Side-chain replacements in a minibinder against a conjugative transposon protein

The target is a conjugative transposon protein, or possibly one domain of it, with this sequence: MELKHVVPIMKDTFGHLEFAGEGNVEQRRVNGRLTTVSRSYNLYSDVQRADDIEVILPHTAGEKFFEFEETIQLVNPRIVAEGYKIGERGFTNYILHADDMVKA

The site takes in the target's N-terminal segment and the strand that follows, a short helix, a loop rich in charged residues, and the faces of neighboring strands. The starting design is an 85-residue minibinder: QNHRRKLSFRELLARAMAVGIRPILGMPAEPDPDGLFSSSDVEVTEDRDGRKFGFRIDPAYTVLMVEIPESDVSPEQIANVRRHQ

Predicted starting complex, target first:
Amino acid sequence: MELKHVVPIMKDTFGHLEFAGEGNVEQRRVNGRLTTVSRSYNLYSDVQRADDIEVILPHTAGEKFFEFEETIQLVNPRIVAEGYKIGERGFTNYILHADDMVKA
Amino acid sequence: QNHRRKLSFRELLARAMAVGIRPILGMPAEPDPDGLFSSSDVEVTEDRDGRKFGFRIDPAYTVLMVEIPESDVSPEQIANVRRHQ
């Protein structure tokens, strides 16, 4: 059995979160048509200050617009395991997902 | 002696999973690419229901709460969790 996701304790892990910019749009070709699957956003954390935090939202959350450094909170945040390989060695990425991002 | 470079979120998270949560569930540990952490650096707690686990890497905090669906828990995994308590 593979562990699918874990739920972070947001205060201890990220503390105060601020909007830091738009990230990427993930699209998948379905029947020859590009379909948006998800959008990512960059956040500042006062705990993880040396690095931007990327969060991935499903397309159903819609496109998000915030002012730079606006305080936000995540809805139903979770860390999802995603496998990958480098050569023959298998590795696991752990990626922050949420259902939505809203003004705090 | 307490040399721990500032880890990125992604690096910290990968280490907490690789040396903490996976071994407790009886899964193979994954290597720490930098060699900065081992299983002895991870403190494990269990909630009262035995289905949620908190992990913390002291003094660098990564506290993860793992909610394990009942369908994903085997008797062997439960036994491994109990051995770590």

All structures and binding effects here are computed, not measured. Each variant is made from, and compared with, the best design so far, called the template.

Variant M27→R + S74→N gives a large loss in predicted affinity. In the template, these loop residues rest against target E2 and M1, respectively. The variant cannot be placed reliably on the target, and neither replacement can be blamed alone.

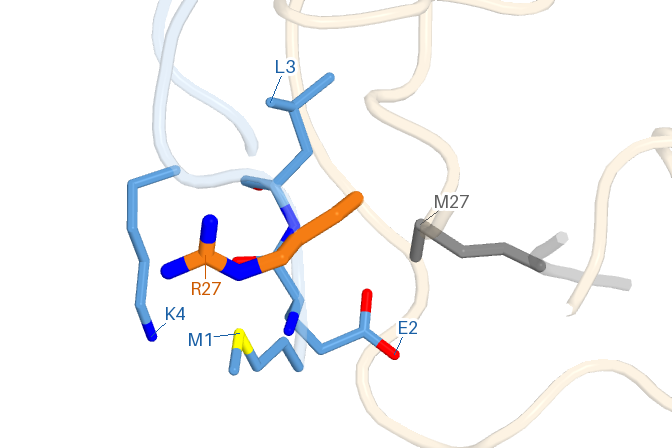
M27→R overlaid on the template's pose near target M1, E2, L3 and K4, with the old side chain gray, the new one orange and target residues blue. Only one of the repeated predictions is pictured each time, with dashes for its possible hydrogen bonds; a bond that most other predictions lack is treated as absent in the text.

The predicted effect of S74→T on binding is about neutral. Threonine only grazes target M1, where serine sat snugly, while binder T62 gains a hydrogen bond to target Q48. Close contact between this position and M1 seems dispensable. The template is unchanged.

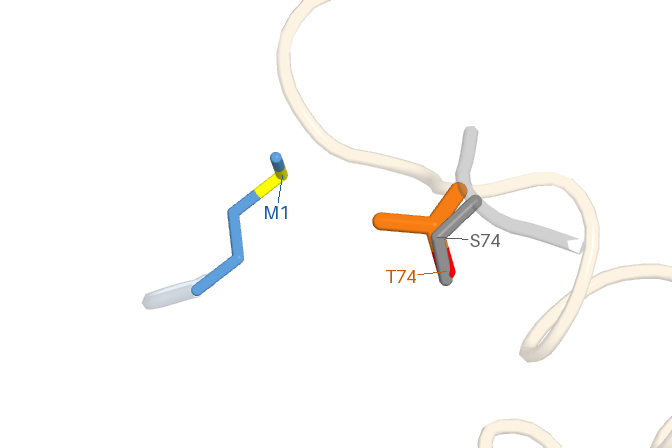
S74→T beside target M1, with the old binder overlaid on the new pose.

With F9→D, the binder is predicted to bind far less tightly. F9, in the first helix, nestles among target F14, Q48 and I53, and the aspartate variant has no dependable bound position. A short, charged side chain probably cannot fill this largely nonpolar pocket.

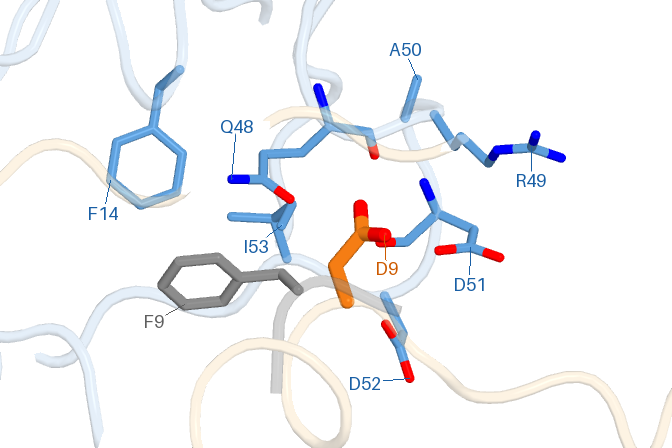
F9→D among target F14, Q48, I53 and neighboring loop residues.

Variant L13→R brings a steep drop in predicted affinity. One helical turn beyond F9, the leucine lies against target I79 and Y94. No convincing complex emerges with arginine, plausibly because it puts a long, charged group on a hydrophobic patch.

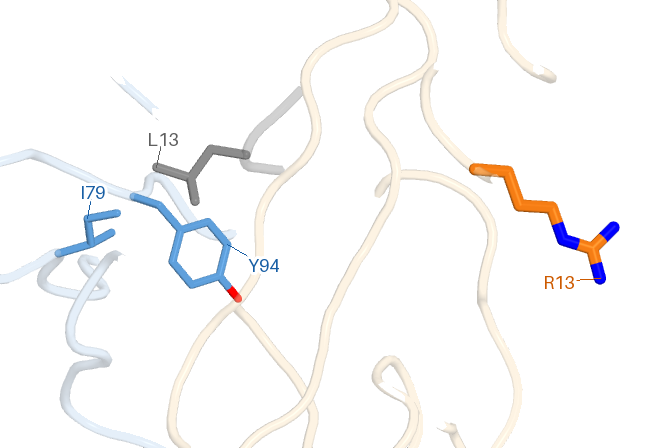
L13→R overlaid on the template's pose beside target I79 and Y94.

The computed effect of M65→V on binding is favorable. In the binder's third strand, methionine contacts only target I9. Valine keeps that contact, adds one with target D12, pairs backbone to backbone with I9, and makes a backbone-mediated hydrogen bond with target T13. Elsewhere, binder F9 engages target D52 and binder V66 reaches target V7. Valine's compact shape and preference for strands may let the two backbones align. This variant becomes the template.

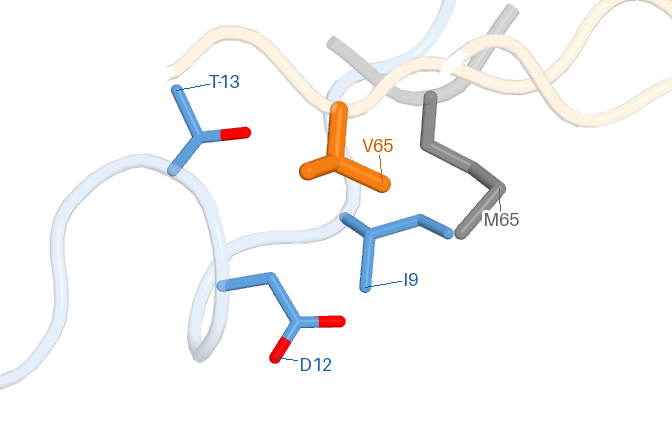
M65→V near target I9, D12 and T13, with the old binder overlaid on the new pose.

With V65→W, modelled binding is much weaker. The valine's contacts with target I9, D12 and T13 give way to an uncertain placement of the whole binder. Valine outranks both methionine and tryptophan, which suggests there is little room here.

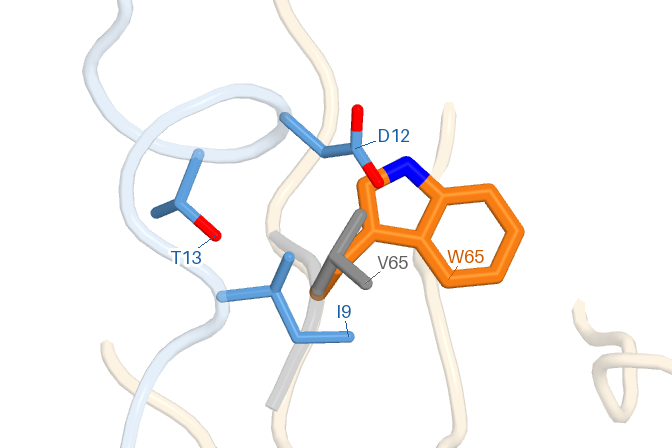
V65→W beside target I9, D12 and T13.

Variant V66→Y loses heavily in predicted affinity. V66, next along the third strand, fits against target V6, V7 and P8. With tyrosine there is no trustworthy pose, perhaps because the ring holds the paired strands apart.

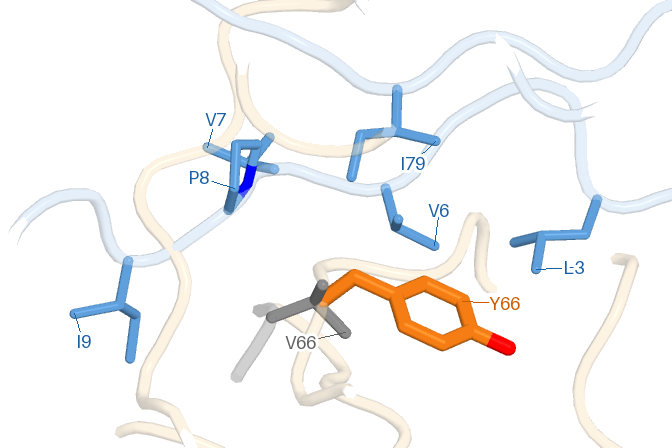
V66→Y overlaid on the template's pose near target L3, V6 through I9, and I79.

The expected effect of S8→T + L13→I on binding is strongly unfavorable. Binder loop residue S8 only brushes target D52, whereas L13 covers target I79 and Y94. The variant finds no settled position. Isoleucine branches closer to the backbone than leucine and may fit that patch poorly, but its effect cannot be separated from the threonine's.

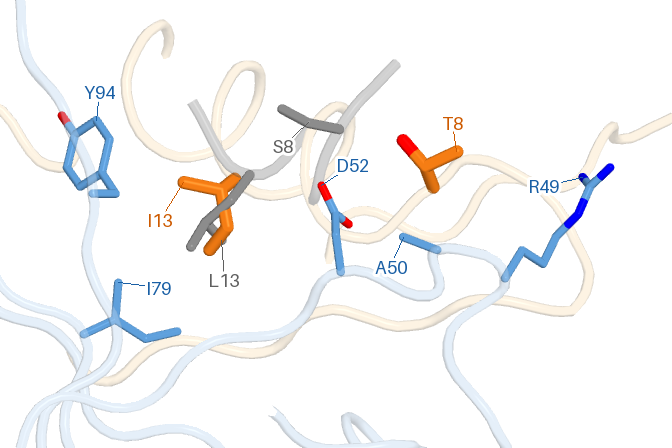
S8→T + L13→I overlaid on the template's pose near target R49, A50, D52, I79 and Y94.

With P31→Y, the binder is predicted to hold the target far more weakly. This loop proline makes only a glancing contact with target R89, and the variant cannot be placed with confidence. So small a contact does not explain the loss, though proline may be setting the loop's shape.

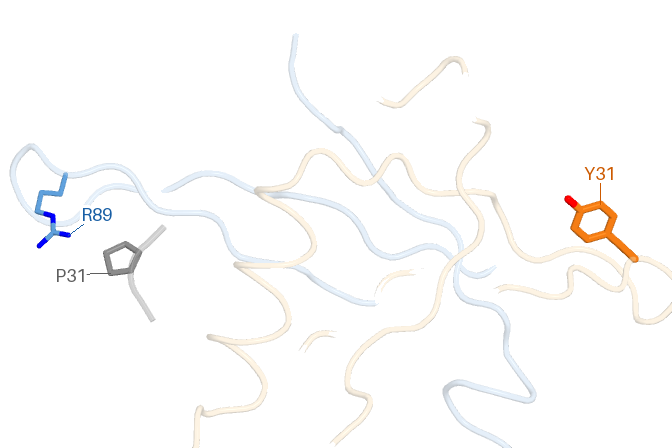
P31→Y overlaid on the template's pose beside target R89.

Variant L64→S sharply lowers predicted affinity. L64, in the third strand, lightly touches target T13 and I79, and the serine variant yields no reliable complex. A small polar group may remove hydrophobic support that steadies the strand.

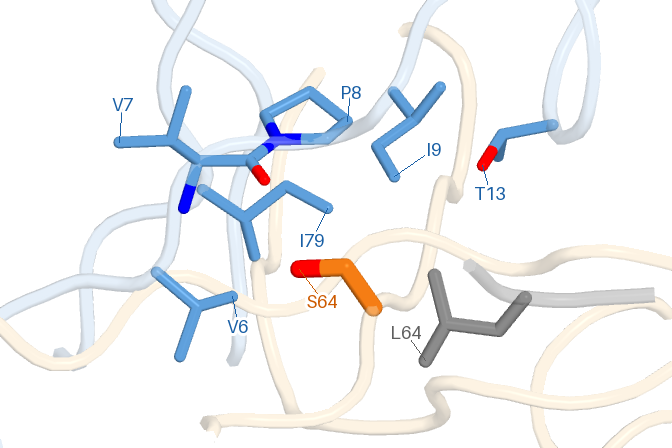
L64→S overlaid on the template's pose near target V6 through I9, T13 and I79.

The predicted effect of G54→R on binding is strongly favorable. Glycine, in the second strand, has no lasting contact with the target, whereas arginine lies against target I9. Binder V63 also picks up target V47. No salt bridge appears for the arginine, so the benefit may come from its hydrocarbon stem covering I9, or from stiffening the strand by removing a glycine. This variant becomes the template.

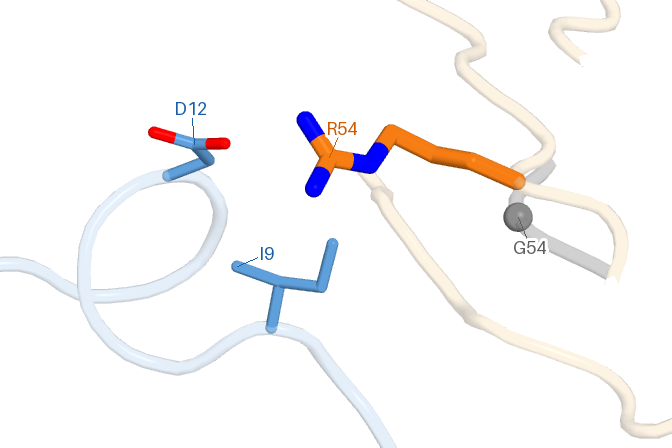
G54→R beside target I9 and D12.

With V73→L, the binder is expected to bind about as tightly. The loop valine skims target M1 and L3, and leucine skims only L3. The extra carbon seems to find nothing useful to cover, and the template keeps valine.

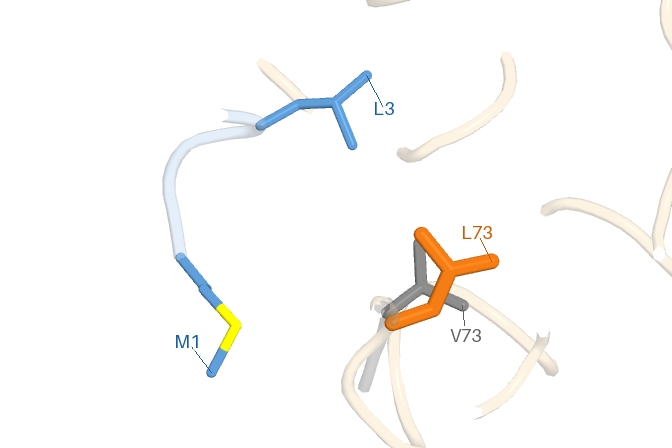
V73→L beside target M1 and L3.

Variant M27→R + P59→N gives a gain in predicted affinity. At binder loop position 27, simple contact with target E2 becomes a salt bridge. In the second strand, N59 keeps the backbone hydrogen bond that proline made with target R49. Binder S8 and L12 settle against target D52 and A50, while binder M17 loses target V6 and binder E30 loses target F91 and T92.

Charge pairing is a plausible source of the gain, but neither replacement is tested alone. The earlier loss with M27→R + S74→N may therefore reflect N74 or the different template. Both R27 and N59 are carried forward.

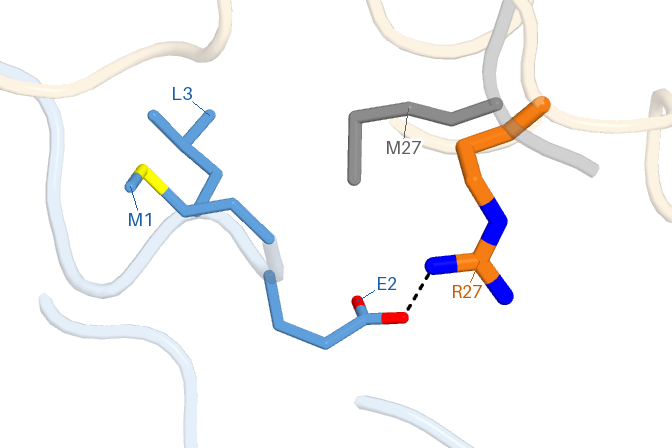
M27→R beside target M1, E2 and L3.

The modelled effect of L25→E + E67→F on binding is severely unfavorable. L25, in the first helix, just reaches target L3. E67, in the third strand, pairs its backbone with target V7 and leans on target I9. The variant has no well-defined pose. A charge near L3 or a ring that disturbs the strand pairing could each be responsible.

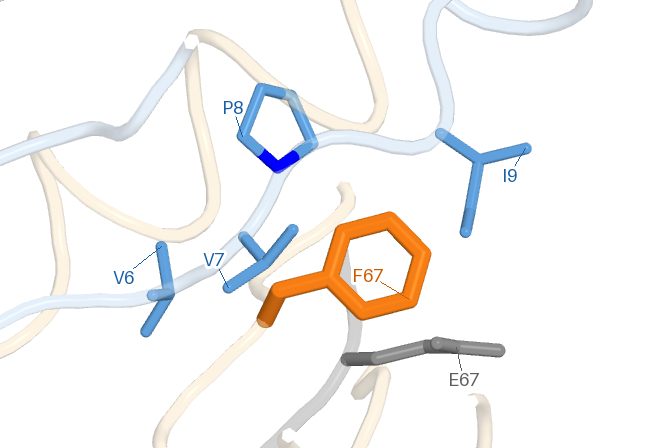
E67→F overlaid on the template's pose along target V6, V7, P8 and I9.

With Q77→L, predicted binding is far weaker. Glutamine, in the second helix, hydrogen-bonds to the backbone of target M1. Leucine's side chain cannot do so and makes no stable contact, which may leave the target's N-terminus unsecured. Elsewhere, binder F9 trades its backbone bond with target D51 for contacts with D52, binder S8 and L12 release target D52 and A50, and binder M17 regains target V6.

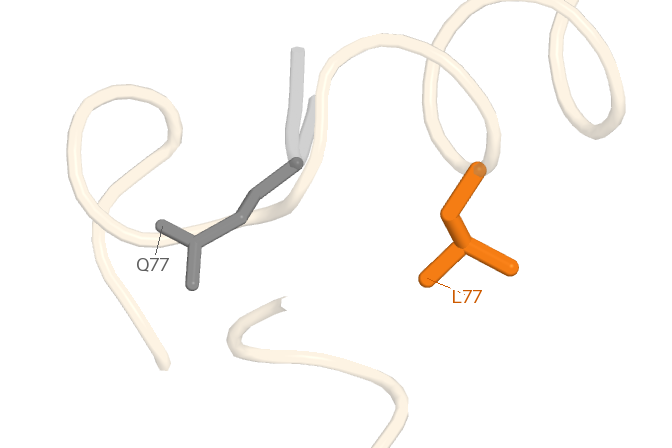
Q77→L with the old binder overlaid on the new pose and no target residue near enough to be drawn.

Variant V73→L, now on the template carrying R27 and N59, leaves predicted affinity about level. Both side chains make marginal contact with target M1 and L3, and valine stays. Binder S8, F9, L12 and M17 shift just as they do with Q77→L, which points to the missing glutamine, more than those shifts, as the cause of that loss.

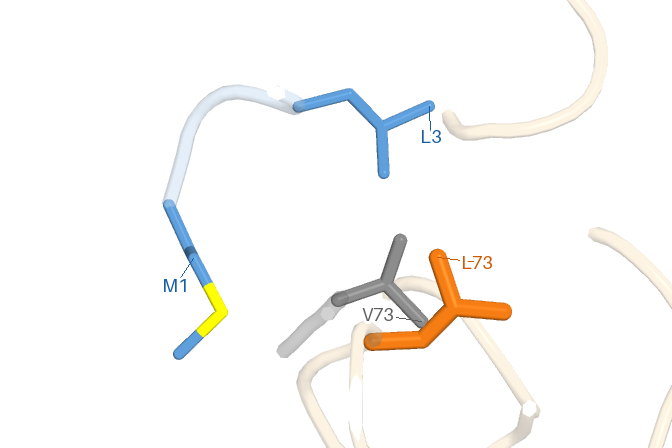
V73→L next to target M1 and L3.

The computed effect of M17→V + Q77→W on binding is strongly unfavorable. In the first helix, valine preserves methionine's contact with target Y94. Tryptophan loses the hydrogen bond to target M1 and finds no steady substitute. The resemblance to Q77→L implicates position 77, although valine may also contribute.

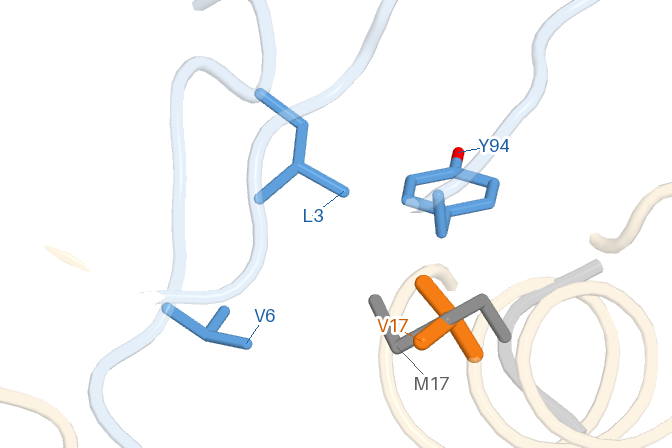
M17→V near target L3, V6 and Y94.

With A14→G + V63→Q, the binder is predicted to bind less tightly. In the first helix, A14 grazes target T92 and Y94, and glycine grazes only Y94. In the third strand, Q63 keeps the backbone hydrogen bond with target Q48 but gives up valine's packing against target V47 and Q48, instead contacting target D12 and bonding to its backbone. Binder T62 also loses its backbone bond with target R49. A looser hold on that target loop, a more flexible helix, or both could account for the result.

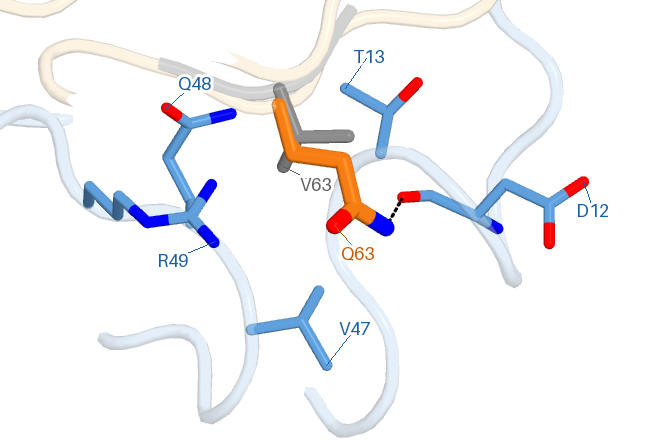
V63→Q among target D12, T13, V47, Q48 and R49.

The best design carries M27→R + G54→R + P59→N + M65→V. Its predicted binding is far better than that of the start, and its interface is modelled with confidence. Its sequence is: QNHRRKLSFRELLARAMAVGIRPILGRPAEPDPDGLFSSSDVEVTEDRDGRKFRFRIDNAYTVLVVEIPESDVSPEQIANVRRHQ

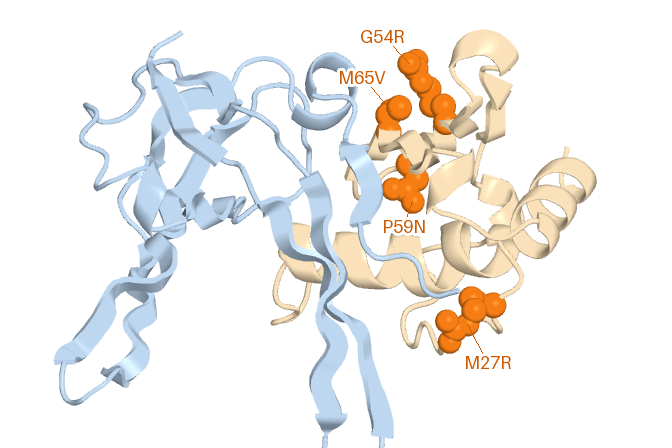
The final complex, with the target pale blue, the binder pale orange and side chains that differ from the start as orange spheres.

The predictions favor a binder whose third strand pairs with the target backbone at V7 and I9. That strand does best with compact valines at 63, 65 and 66, leucine at 64 and glutamate retained at 67, while binder R54 covers target I9 from the second strand. The first helix supplies the hydrophobic anchors: an aromatic F9 against target F14 and I53, and L13 against target I79 and Y94.

Around this core, the favored design matches the target's polar groups. Binder R22 and R27 form salt bridges with target E2, and binder Q77 hydrogen-bonds to the backbone of target M1. Binder K6, R10 and D58 pair with target D51, E54 and R49, respectively, though no variant tests those pairs. The predictions argue against charge at binder positions 9 and 13, large rings at 65 and 66, and hydrophobic residues at 77. Conservative replacements are tolerated at 73 and 74, but light contact does not always mean a position is free to change, and P31 and L64 are best kept.